Antibody Fv design against a Corynebacterium PepSY domain-containing protein

The starting design was an antibody Fv modelled against the largely acidic strands of a PepSY domain-containing protein from Corynebacterium.

Target: METVTETATATDTDAGDAEGSDMLSGDEAFEKALAHAGVDARAVTEKEVDYDDGDDGKGPHWEIEFKANGQEHELDVDAASGAVTQHEVD

Starting design: VH: EVQLVQSGAEVKKPGESLKISCKGSGYTFTDSYIGWVRQMPGKGLEWMGMIDPGKSKTRYSPSFQGQVTISADKSITTAYLQWSSLKASDTAMYYCARYDKRTDNSVLDPWGQGTLVTVSS VL: DIVMTQTPLSSPVTLGQPASISCRSSQSLEFAPGQSSLSWLQQRPGQPPRLLIYKASNRASGVPDRFSGSGAGTDFTLKISRVEAEDVGVYYCMQKLYRPTTFGGGTKVEIK

The predicted pose of the binder on its target:
């Protein structure tokens, strides 16, 4: 299995974003991660989710790891916009 | 046979530094995380953090962030847990455990034999 | 943090009789349809923990079939169909779905 690393560009320019919008839950962020990776939820064999409040210059985001189809995926998903800002595949 | 072998028991005084080790064998070291778990005398298990030796990436439980340093040396297939200044409340058994990134059934298996750390005046 | 609540805290059992241990998580541990990220560990006196069950119901290699796991979502059970002397120890449930990894408080199984 080849290790593949991809750095995703954030897509956080949402003109409809308004004050009071809810942050994504871990489950919602995971759905975004699966969609970005092109992976069906039924193929997932392991999952781990961590929330980072973004103190060090990044906004709040979800760190998502999962295994599917013999590969381990690691993604960062912006908690406000749902944009995937990093994707690494091992 | 996959094994994790930890360094021996330690008797220390408050304020001293300490670095304990966990040597892995029987598998490709960079294909797994190594986690550290504390068990205080007569108490349950507490996850302290883990390291991915292949990426040199560490994660800490919020309760242990800034309290310990987790590291690894790939060349000798060894992970470490380190204190810069021990406290009496650090008296506990410390376990390392492997999380295999390559299989679907690896969840902290195997565990090391434990390192007893005693910190007293 | 995900809170893992085990009951009972102590389970004295007559040799050869069944034991049942419950674990409840503060959030669902389902990570895929029909799959929950819940593990059971055994710690015999003076020994490190040992993996018994992963993904709620799968026995780890070398674990006798008298151990079985069941449950989904937030409620999980470990059963020992016939307790043997070697089963004395403390049993922990564990979740690794949400960081940090958290453990139940433990259930001590002992022969009465």
């Amino acid at each position: 299995m080849e290790t593949v690393t991809e750095t995703a560009t954030a897509t956080d320019t949402d003109a409809g974003d308004a004050e009071g919008s809810d942050m994504l839950s871990g489950d919602e962020a995971f759905e975004k991660a699966l969609a970005h990776a092109g992976v069906d939820a039924r193929a997932v064999t392991e999952k781990e989710v961590d929330y980072d409040d973004g103190d060090d210059g990044k906004g709040p985001h979800w760190e998502i790891e999962f295994k599917a189809n013999g590969q381990e995926h690691e993604l960062d998903v912006d908690a406000a916009s749902g944009a995937v800002t990093q994707h690494e595949v091992d | 046979e996959v094994q994790l072998v930890q360094s021996g028991a330690e008797v220390k005084k408050p304020g001293e530094s300490l670095k304990i080790s966990c040597k892995g064998s029987g598998y490709t070291f960079t294909d797994s995380y190594i986690g550290w778990v504390r068990q205080m005398p007569g108490k349950g298990l507490e996850w302290m953090g883990m390291i991915d030796p292949g990426k040199s990436k560490t994660r800490y439980s919020p309760s242990f962030q800034g309290q310990v340093t987790i590291s690894a040396d790939k060349s000798i297939t060894t992970a470490y847990l380190q204190w810069s200044s021990l406290k009496a409340s650090d008296t506990a058994m410390y376990y390392c455990a492997r999380y295999d990134k390559r299989t679907d059934n690896s969840v902290l298996d195997p565990w090391g034999q434990g390192t007893l750390v005693t910190v007293s005046s | 943090d995900i809170v893992m609540t085990q009951t009972p805290l102590s389970s004295p059992v007559t040799l050869g009789q069944p034991a049942s241990i419950s674990c409840r998580s503060s959030q669902s541990l389902e990570f895929a349809p029909g799959q929950s990220s819940l593990s059971w560990l055994q710690q015999r006196p003076g020994q490190p923990p040992r993996l018994l069950i992963y993904k709620a119901s799968n026995r780890a290699s070398g674990v006798p079939d008298r151990f079985s796991g069941s449950g989904a979502g937030t409620d999980f059970t470990l059963k020992i169909s016939r307790v043997e002397a070697e089963d004395v120890g403390v049993y922990y449930c564990m979740q690794k779905l949400y960081r940090p990894t958290t453990f139940g408080g433990g259930t001590k199984v002992e022969i009465k």

All structures and binding effects described here were computed by structure prediction, with nothing measured at the bench. Residues are numbered sequentially along each chain.

Light-chain L97 and R99 made backbone hydrogen bonds with target V49, and R99 also formed salt bridges with target E48, D50, E63 and E65. Light-chain K96 paired with target E48, while light-chain F31 and P33 covered target V44 to K47 and A41 to R42, respectively. Heavy-chain K55 and R59 met further carboxylates, and CDR-H3 lay against target T45 and K67. Each mutant was built on and compared with the incumbent, the best design up to that point.

Heavy-chain K55S + light-chain L97F ranked far worse than the starting design, which stayed the incumbent. The mutant could not be placed reliably. Serine removed the charge that had paired with target E74, E88 and D90, and phenylalanine may have been too bulky where leucine rested on target K47. Either could have been responsible.

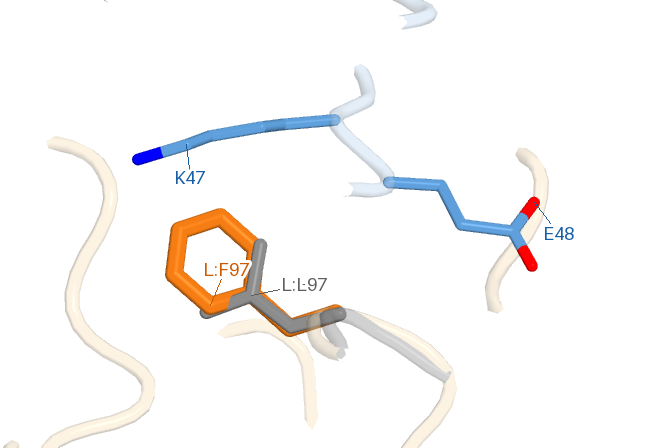
Light-chain L97F overlaid on the earlier pose near target K47 and E48, with the old side chain gray, the new one orange and target residues blue. The close-ups each come from a single predicted structure, whose polar contacts are dashed; the text counts only contacts that most of the models share.

Heavy-chain D100E + light-chain F31I left the ranking about level and was not kept. Heavy-chain position 100 lost its backbone hydrogen bond to target K67, and isoleucine reached only K47 of the target stretch that phenylalanine had covered. The contacts did not explain why these losses cost so little.

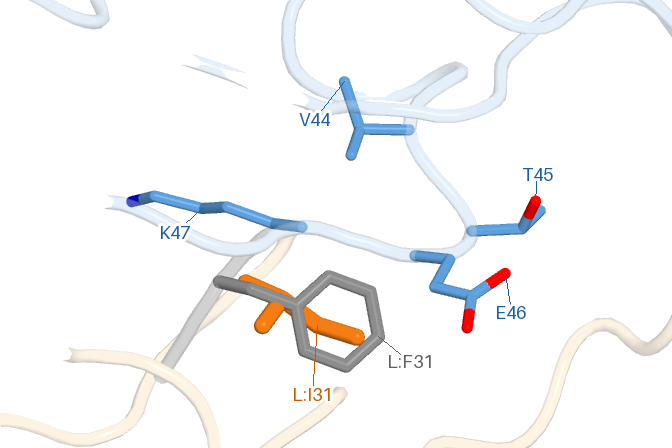
Light-chain F31I beside target V44, T45, E46 and K47.

For heavy-chain R102L + light-chain K96D, predicted affinity fell steeply, and the mutant was dropped. No dependable pose emerged. The arginine had only grazed target K67, whereas the lysine had paired with target E48. Repulsion between the new aspartate and that glutamate was a plausible cause, although both replacements removed positive charge.

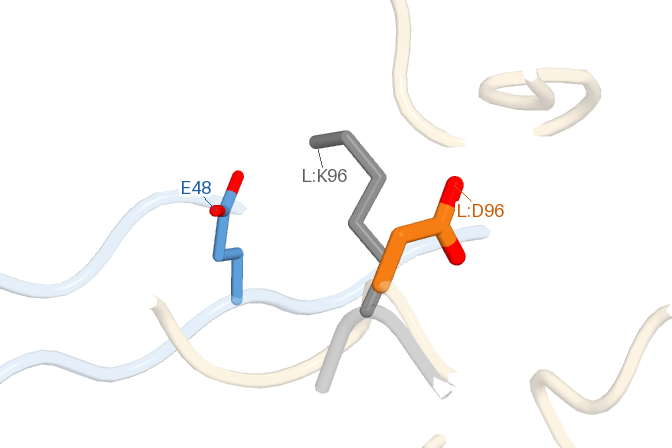
Light-chain K96D overlaid on the earlier pose beside target E48.

Heavy-chain T103E + V107G ranked better and became the incumbent. Glutamate kept the backbone hydrogen bond to target K67, and neither valine nor glycine touched the target consistently. Elsewhere, heavy-chain R59 gained a salt bridge with target D50, and heavy-chain N105 a backbone hydrogen bond to target E46. The loop may have settled differently, since glycine permits more backbone conformations.

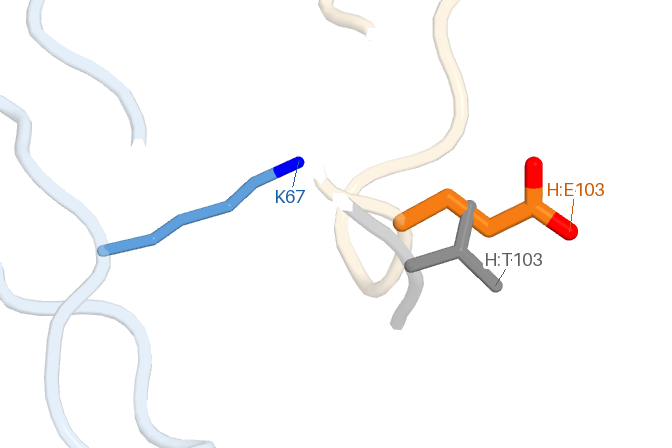
Heavy-chain T103E beside target K67.

The predicted effect of heavy-chain R59K + D104N was positive, and both replacements were carried forward. Lysine kept the salt bridge with target E63 but gave up D50. Asparagine, like aspartate, lay against target T45 and hydrogen-bonded to it. Light-chain K55 gained a salt bridge with target E46. Shedding a negative charge near acidic strands while preserving the contact may have helped.

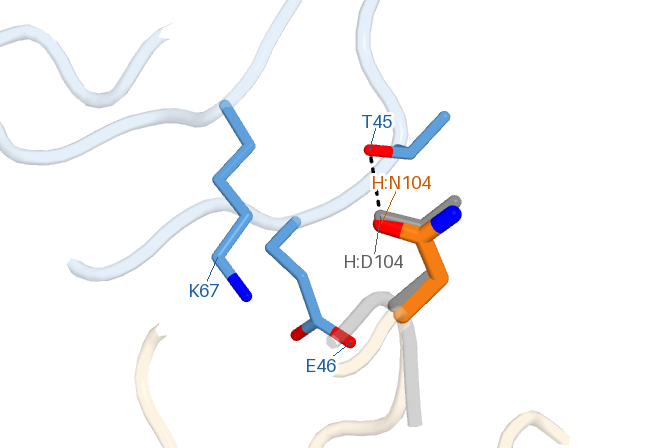
Heavy-chain D104N with target T45, E46 and K67.

Light-chain K55Y + L97K ranked far lower and was discarded. Tyrosine lost the hydrogen bond to the target T45 backbone and the salt bridge with E46. The Fv adopted a different pose, in which light-chain position 97 left target K47 and V49 for H87 and V89. A lysine facing target K47 may have disfavored the original arrangement.

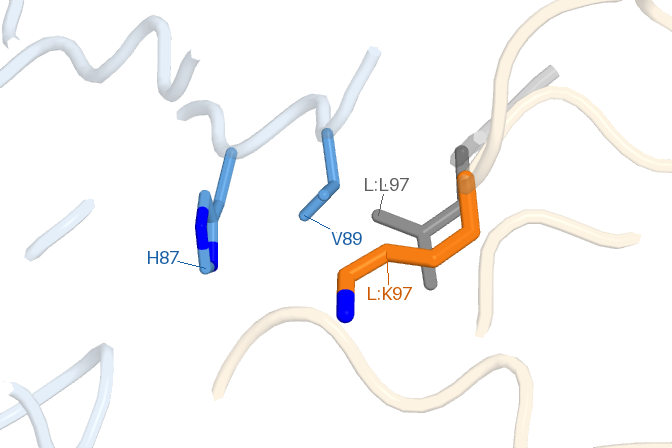
Light-chain L97K near target H87 and V89, with the old binder overlaid on the new pose.

Heavy-chain K55Y + light-chain Y98I had a strongly negative predicted effect, so the incumbent stood. The lysine's salt bridges with target E74, E88 and D90 gave way to a glancing tyrosine contact with D90. Isoleucine still leaned on target V49 but had no hydroxyl to hydrogen-bond with target D27. Each replacement thus took a partner away from acidic side chains.

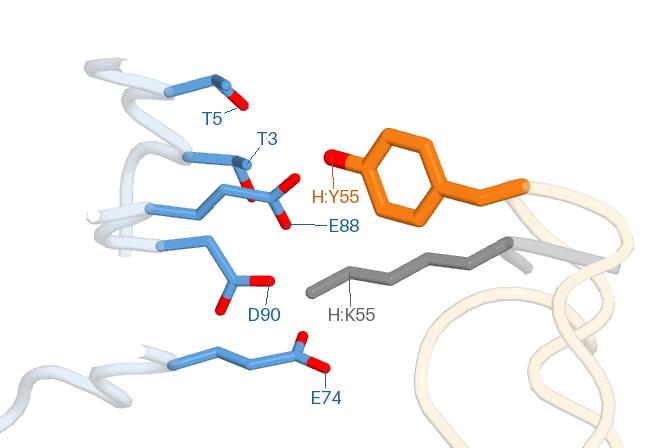
Heavy-chain K55Y with target residues including E74, E88 and D90.

Heavy-chain N105H + light-chain F31Y ranked much worse and was set aside. Its position on the target was uncertain. The asparagine had made a backbone hydrogen bond to target E46, and the phenylalanine had covered target V44, T45 and K47. Both new side chains were larger and may have crowded this stretch.

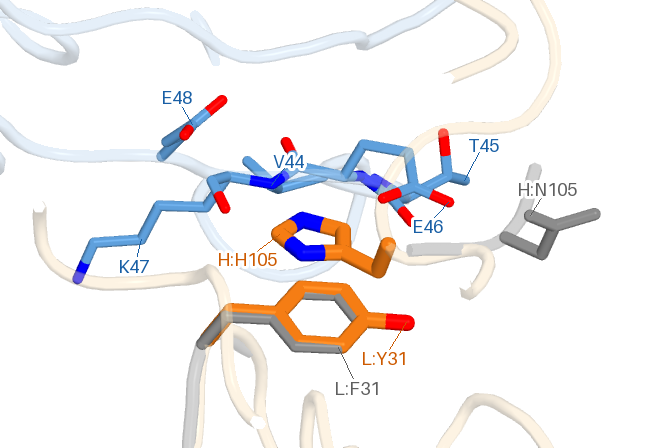
Light-chain F31Y and heavy-chain N105H overlaid on the earlier pose along target V44 to E48.

With heavy-chain Y99K, predicted affinity rose, giving a new incumbent. A hydrogen bond to target E46 became a salt bridge. As the only replacement, it could be credited with the gain, and the charge pairing apparently outweighed the nearness of positively charged target K67. Light-chain K55 and R99 lost their salt bridges with target E46 and D50, respectively, and heavy-chain Y33 switched its hydrogen bond from target E65 to E72.

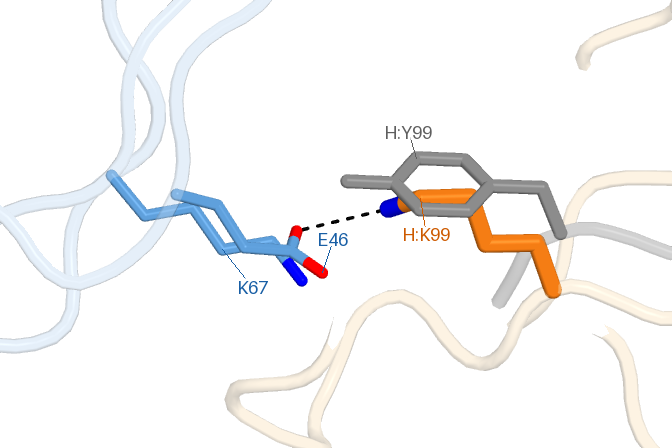
Heavy-chain Y99K with target E46 and K67.

Heavy-chain Y33R + light-chain F31W ranked far below the incumbent and was rejected. There was no trustworthy pose to inspect. The tyrosine had hydrogen-bonded to target E72, and tryptophan may have overfilled the phenylalanine's space along target V44 to K47. Extra positive charge was evidently no guarantee of a better rank.

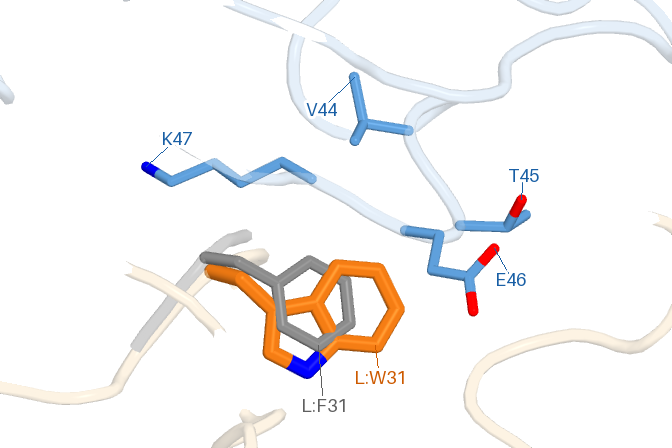
Light-chain F31W beside target V44, T45, E46 and K47.

Predicted affinity fell sharply with heavy-chain K59R + light-chain P33D, and neither was kept. The complex was too uncertain to read. Arginine, replacing the lysine paired with target E63, had been tolerated in earlier designs. Suspicion therefore fell more on exchanging a rigid proline, seated against target A41 and R42, for a flexible, acidic residue.

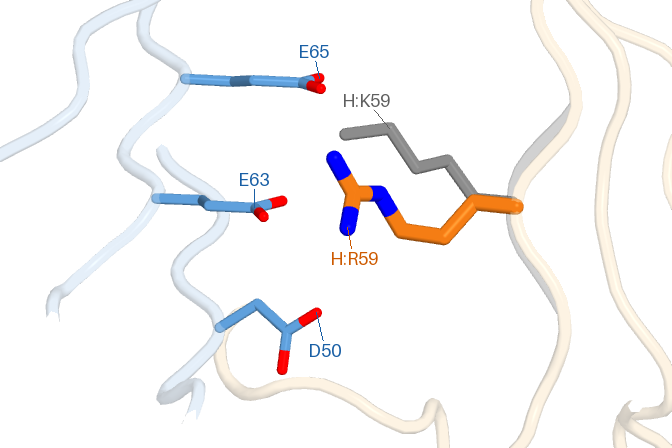
Heavy-chain K59R overlaid on the earlier pose near target D50, E63 and E65.

Heavy-chain K99N + light-chain K96H ranked far worse, leaving the incumbent in place. The lysines had formed salt bridges with target E46 and E48, respectively. Neutral asparagine and mostly uncharged histidine would be poor substitutes, which may explain why no reliable pose was found.

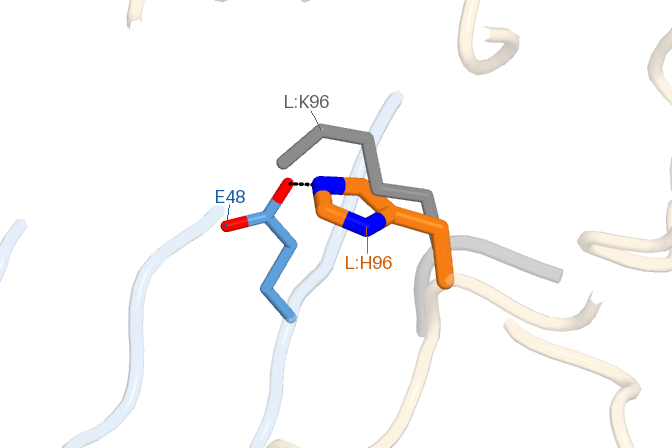
Light-chain K96H beside target E48.

The predicted effect of heavy-chain D100N + light-chain T101G was strongly negative, and the pair was dropped. Asparagine turned a faint contact with target K67 into a backbone hydrogen bond, glycine lost a marginal contact with target E48, and light-chain R99 regained its salt bridge with target D50. These contacts did not account for so large a decline.

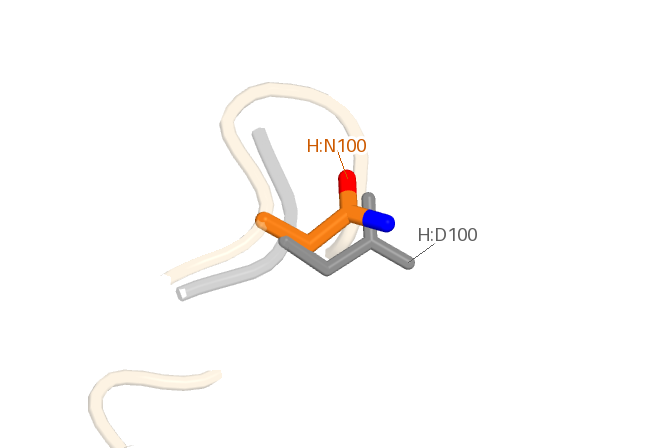
Heavy-chain D100N, with no target residue near enough to be drawn.

Heavy-chain K101T + light-chain R99K ranked about the same, and the incumbent was retained. Both positions kept their backbone hydrogen bonds, to target K67 and V49 respectively. The new lysine still lay against target E48 and D50 and paired with E65, but lost the E48 salt bridge. Heavy-chain K59 gained one with target D50, perhaps compensating.

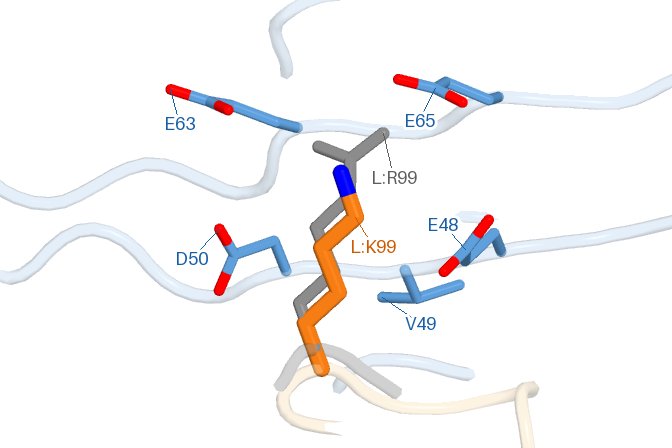
Light-chain R99K among target E48, V49, D50, E63 and E65.

Light-chain L97W + R99Y ranked much lower and was not adopted. The prediction gave no convincing placement. Both original residues had bonded to the backbone of target V49. Large aromatic rings may have obstructed that close approach, and tyrosine could not replace the arginine's salt bridges with target E48 and E65.

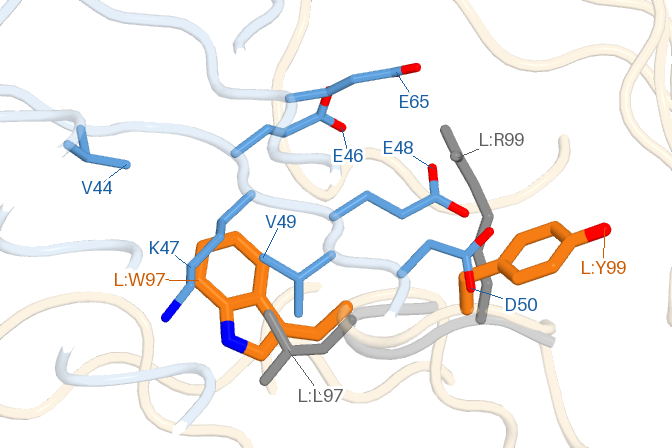
Light-chain L97W and R99Y overlaid on the earlier pose near target K47, E48, V49, D50 and E65.

Heavy-chain R102L + light-chain K96D, now made on the current incumbent, ranked far worse and was discarded. Once more the pose was unresolved. The intervening gains did not rescue the pair, consistent with a continuing need for positive charge opposite target E48.

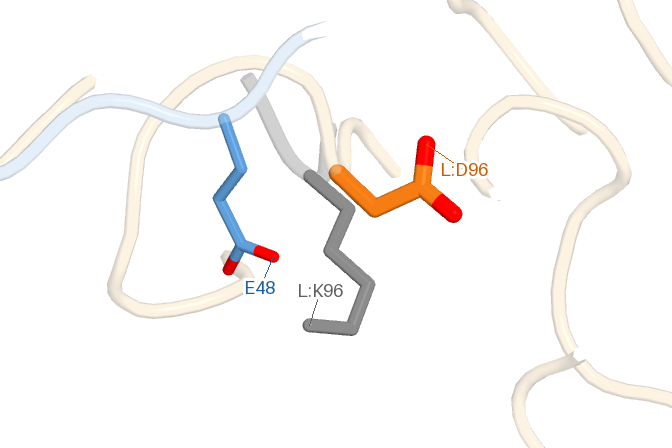
Light-chain K96D superimposed on the earlier pose next to target E48.

Heavy-chain Y33L + S106D ranked higher and took over as incumbent. Leucine gave up the hydrogen bond to target E72 and made no lasting contact. Aspartate rested against target E46, which serine had only brushed, and light-chain R99 recovered its salt bridge with target D50. Closer packing may have helped, but an acid beside a glutamate is not obviously favorable, so the contacts explained the gain only in part.

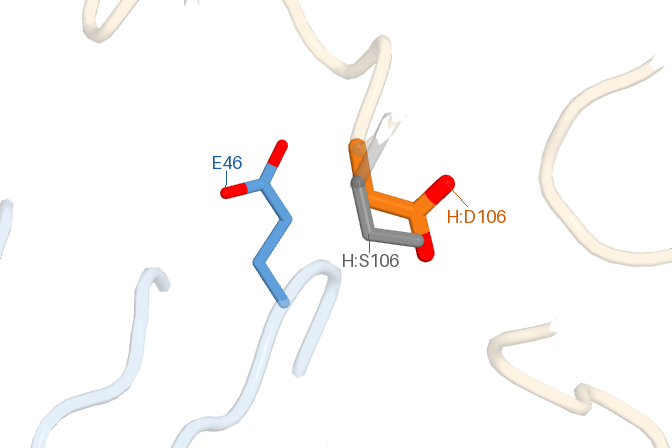
Heavy-chain S106D beside target E46.

That mutant was the best design overall, ranking far better than the start with a confidently predicted interface. It carried heavy-chain Y33L + R59K + Y99K + T103E + D104N + S106D + V107G and an unchanged light chain.

Final design: VH: EVQLVQSGAEVKKPGESLKISCKGSGYTFTDSLIGWVRQMPGKGLEWMGMIDPGKSKTKYSPSFQGQVTISADKSITTAYLQWSSLKASDTAMYYCARKDKRENNDGLDPWGQGTLVTVSS VL: DIVMTQTPLSSPVTLGQPASISCRSSQSLEFAPGQSSLSWLQQRPGQPPRLLIYKASNRASGVPDRFSGSGAGTDFTLKISRVEAEDVGVYYCMQKLYRPTTFGGGTKVEIK

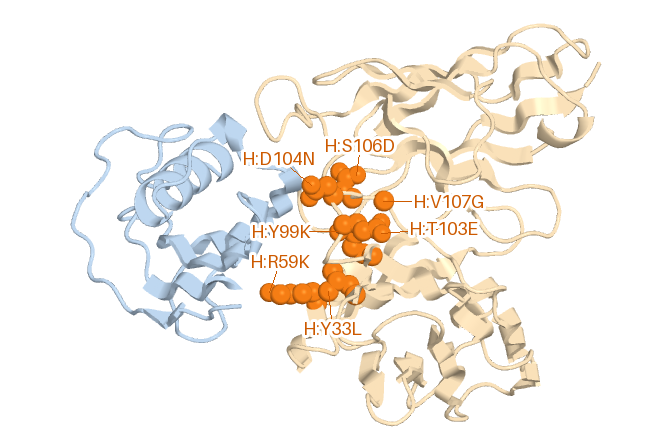
The final complex, with the target pale blue, the binder pale orange and side chains that differ from the start as orange spheres.

The predictions favored a binder that met this target's carboxylates with well-placed positive side chains. Heavy-chain K55 paired with target E74 and D90, heavy-chain K57 with target E63 and E74, and heavy-chain K59 with target E63. Heavy-chain K99, the only replacement tested alone, paired with target E46. Light-chain K96 faced target E48, and light-chain R99 reached target E48, D50, E63 and E65, with lysine also tolerated in its place.

The favored designs also kept backbone hydrogen bonds from light-chain L97 and R99 to target V49, and from heavy-chain positions 101 and 103 to target K67, where side chains could vary. Light-chain F31 and P33 supplied nonpolar packing, light-chain Y98 a hydrogen bond to target D27, and heavy-chain N104 a neutral polar partner for target T45.

The predictions disfavored mutants that removed or reversed the salt-bridging charges, enlarged light-chain F31, put an aromatic residue or lysine at light-chain L97, or made light-chain P33 acidic. Those replacements all came in pairs, so each is a caution inferred from a combined result.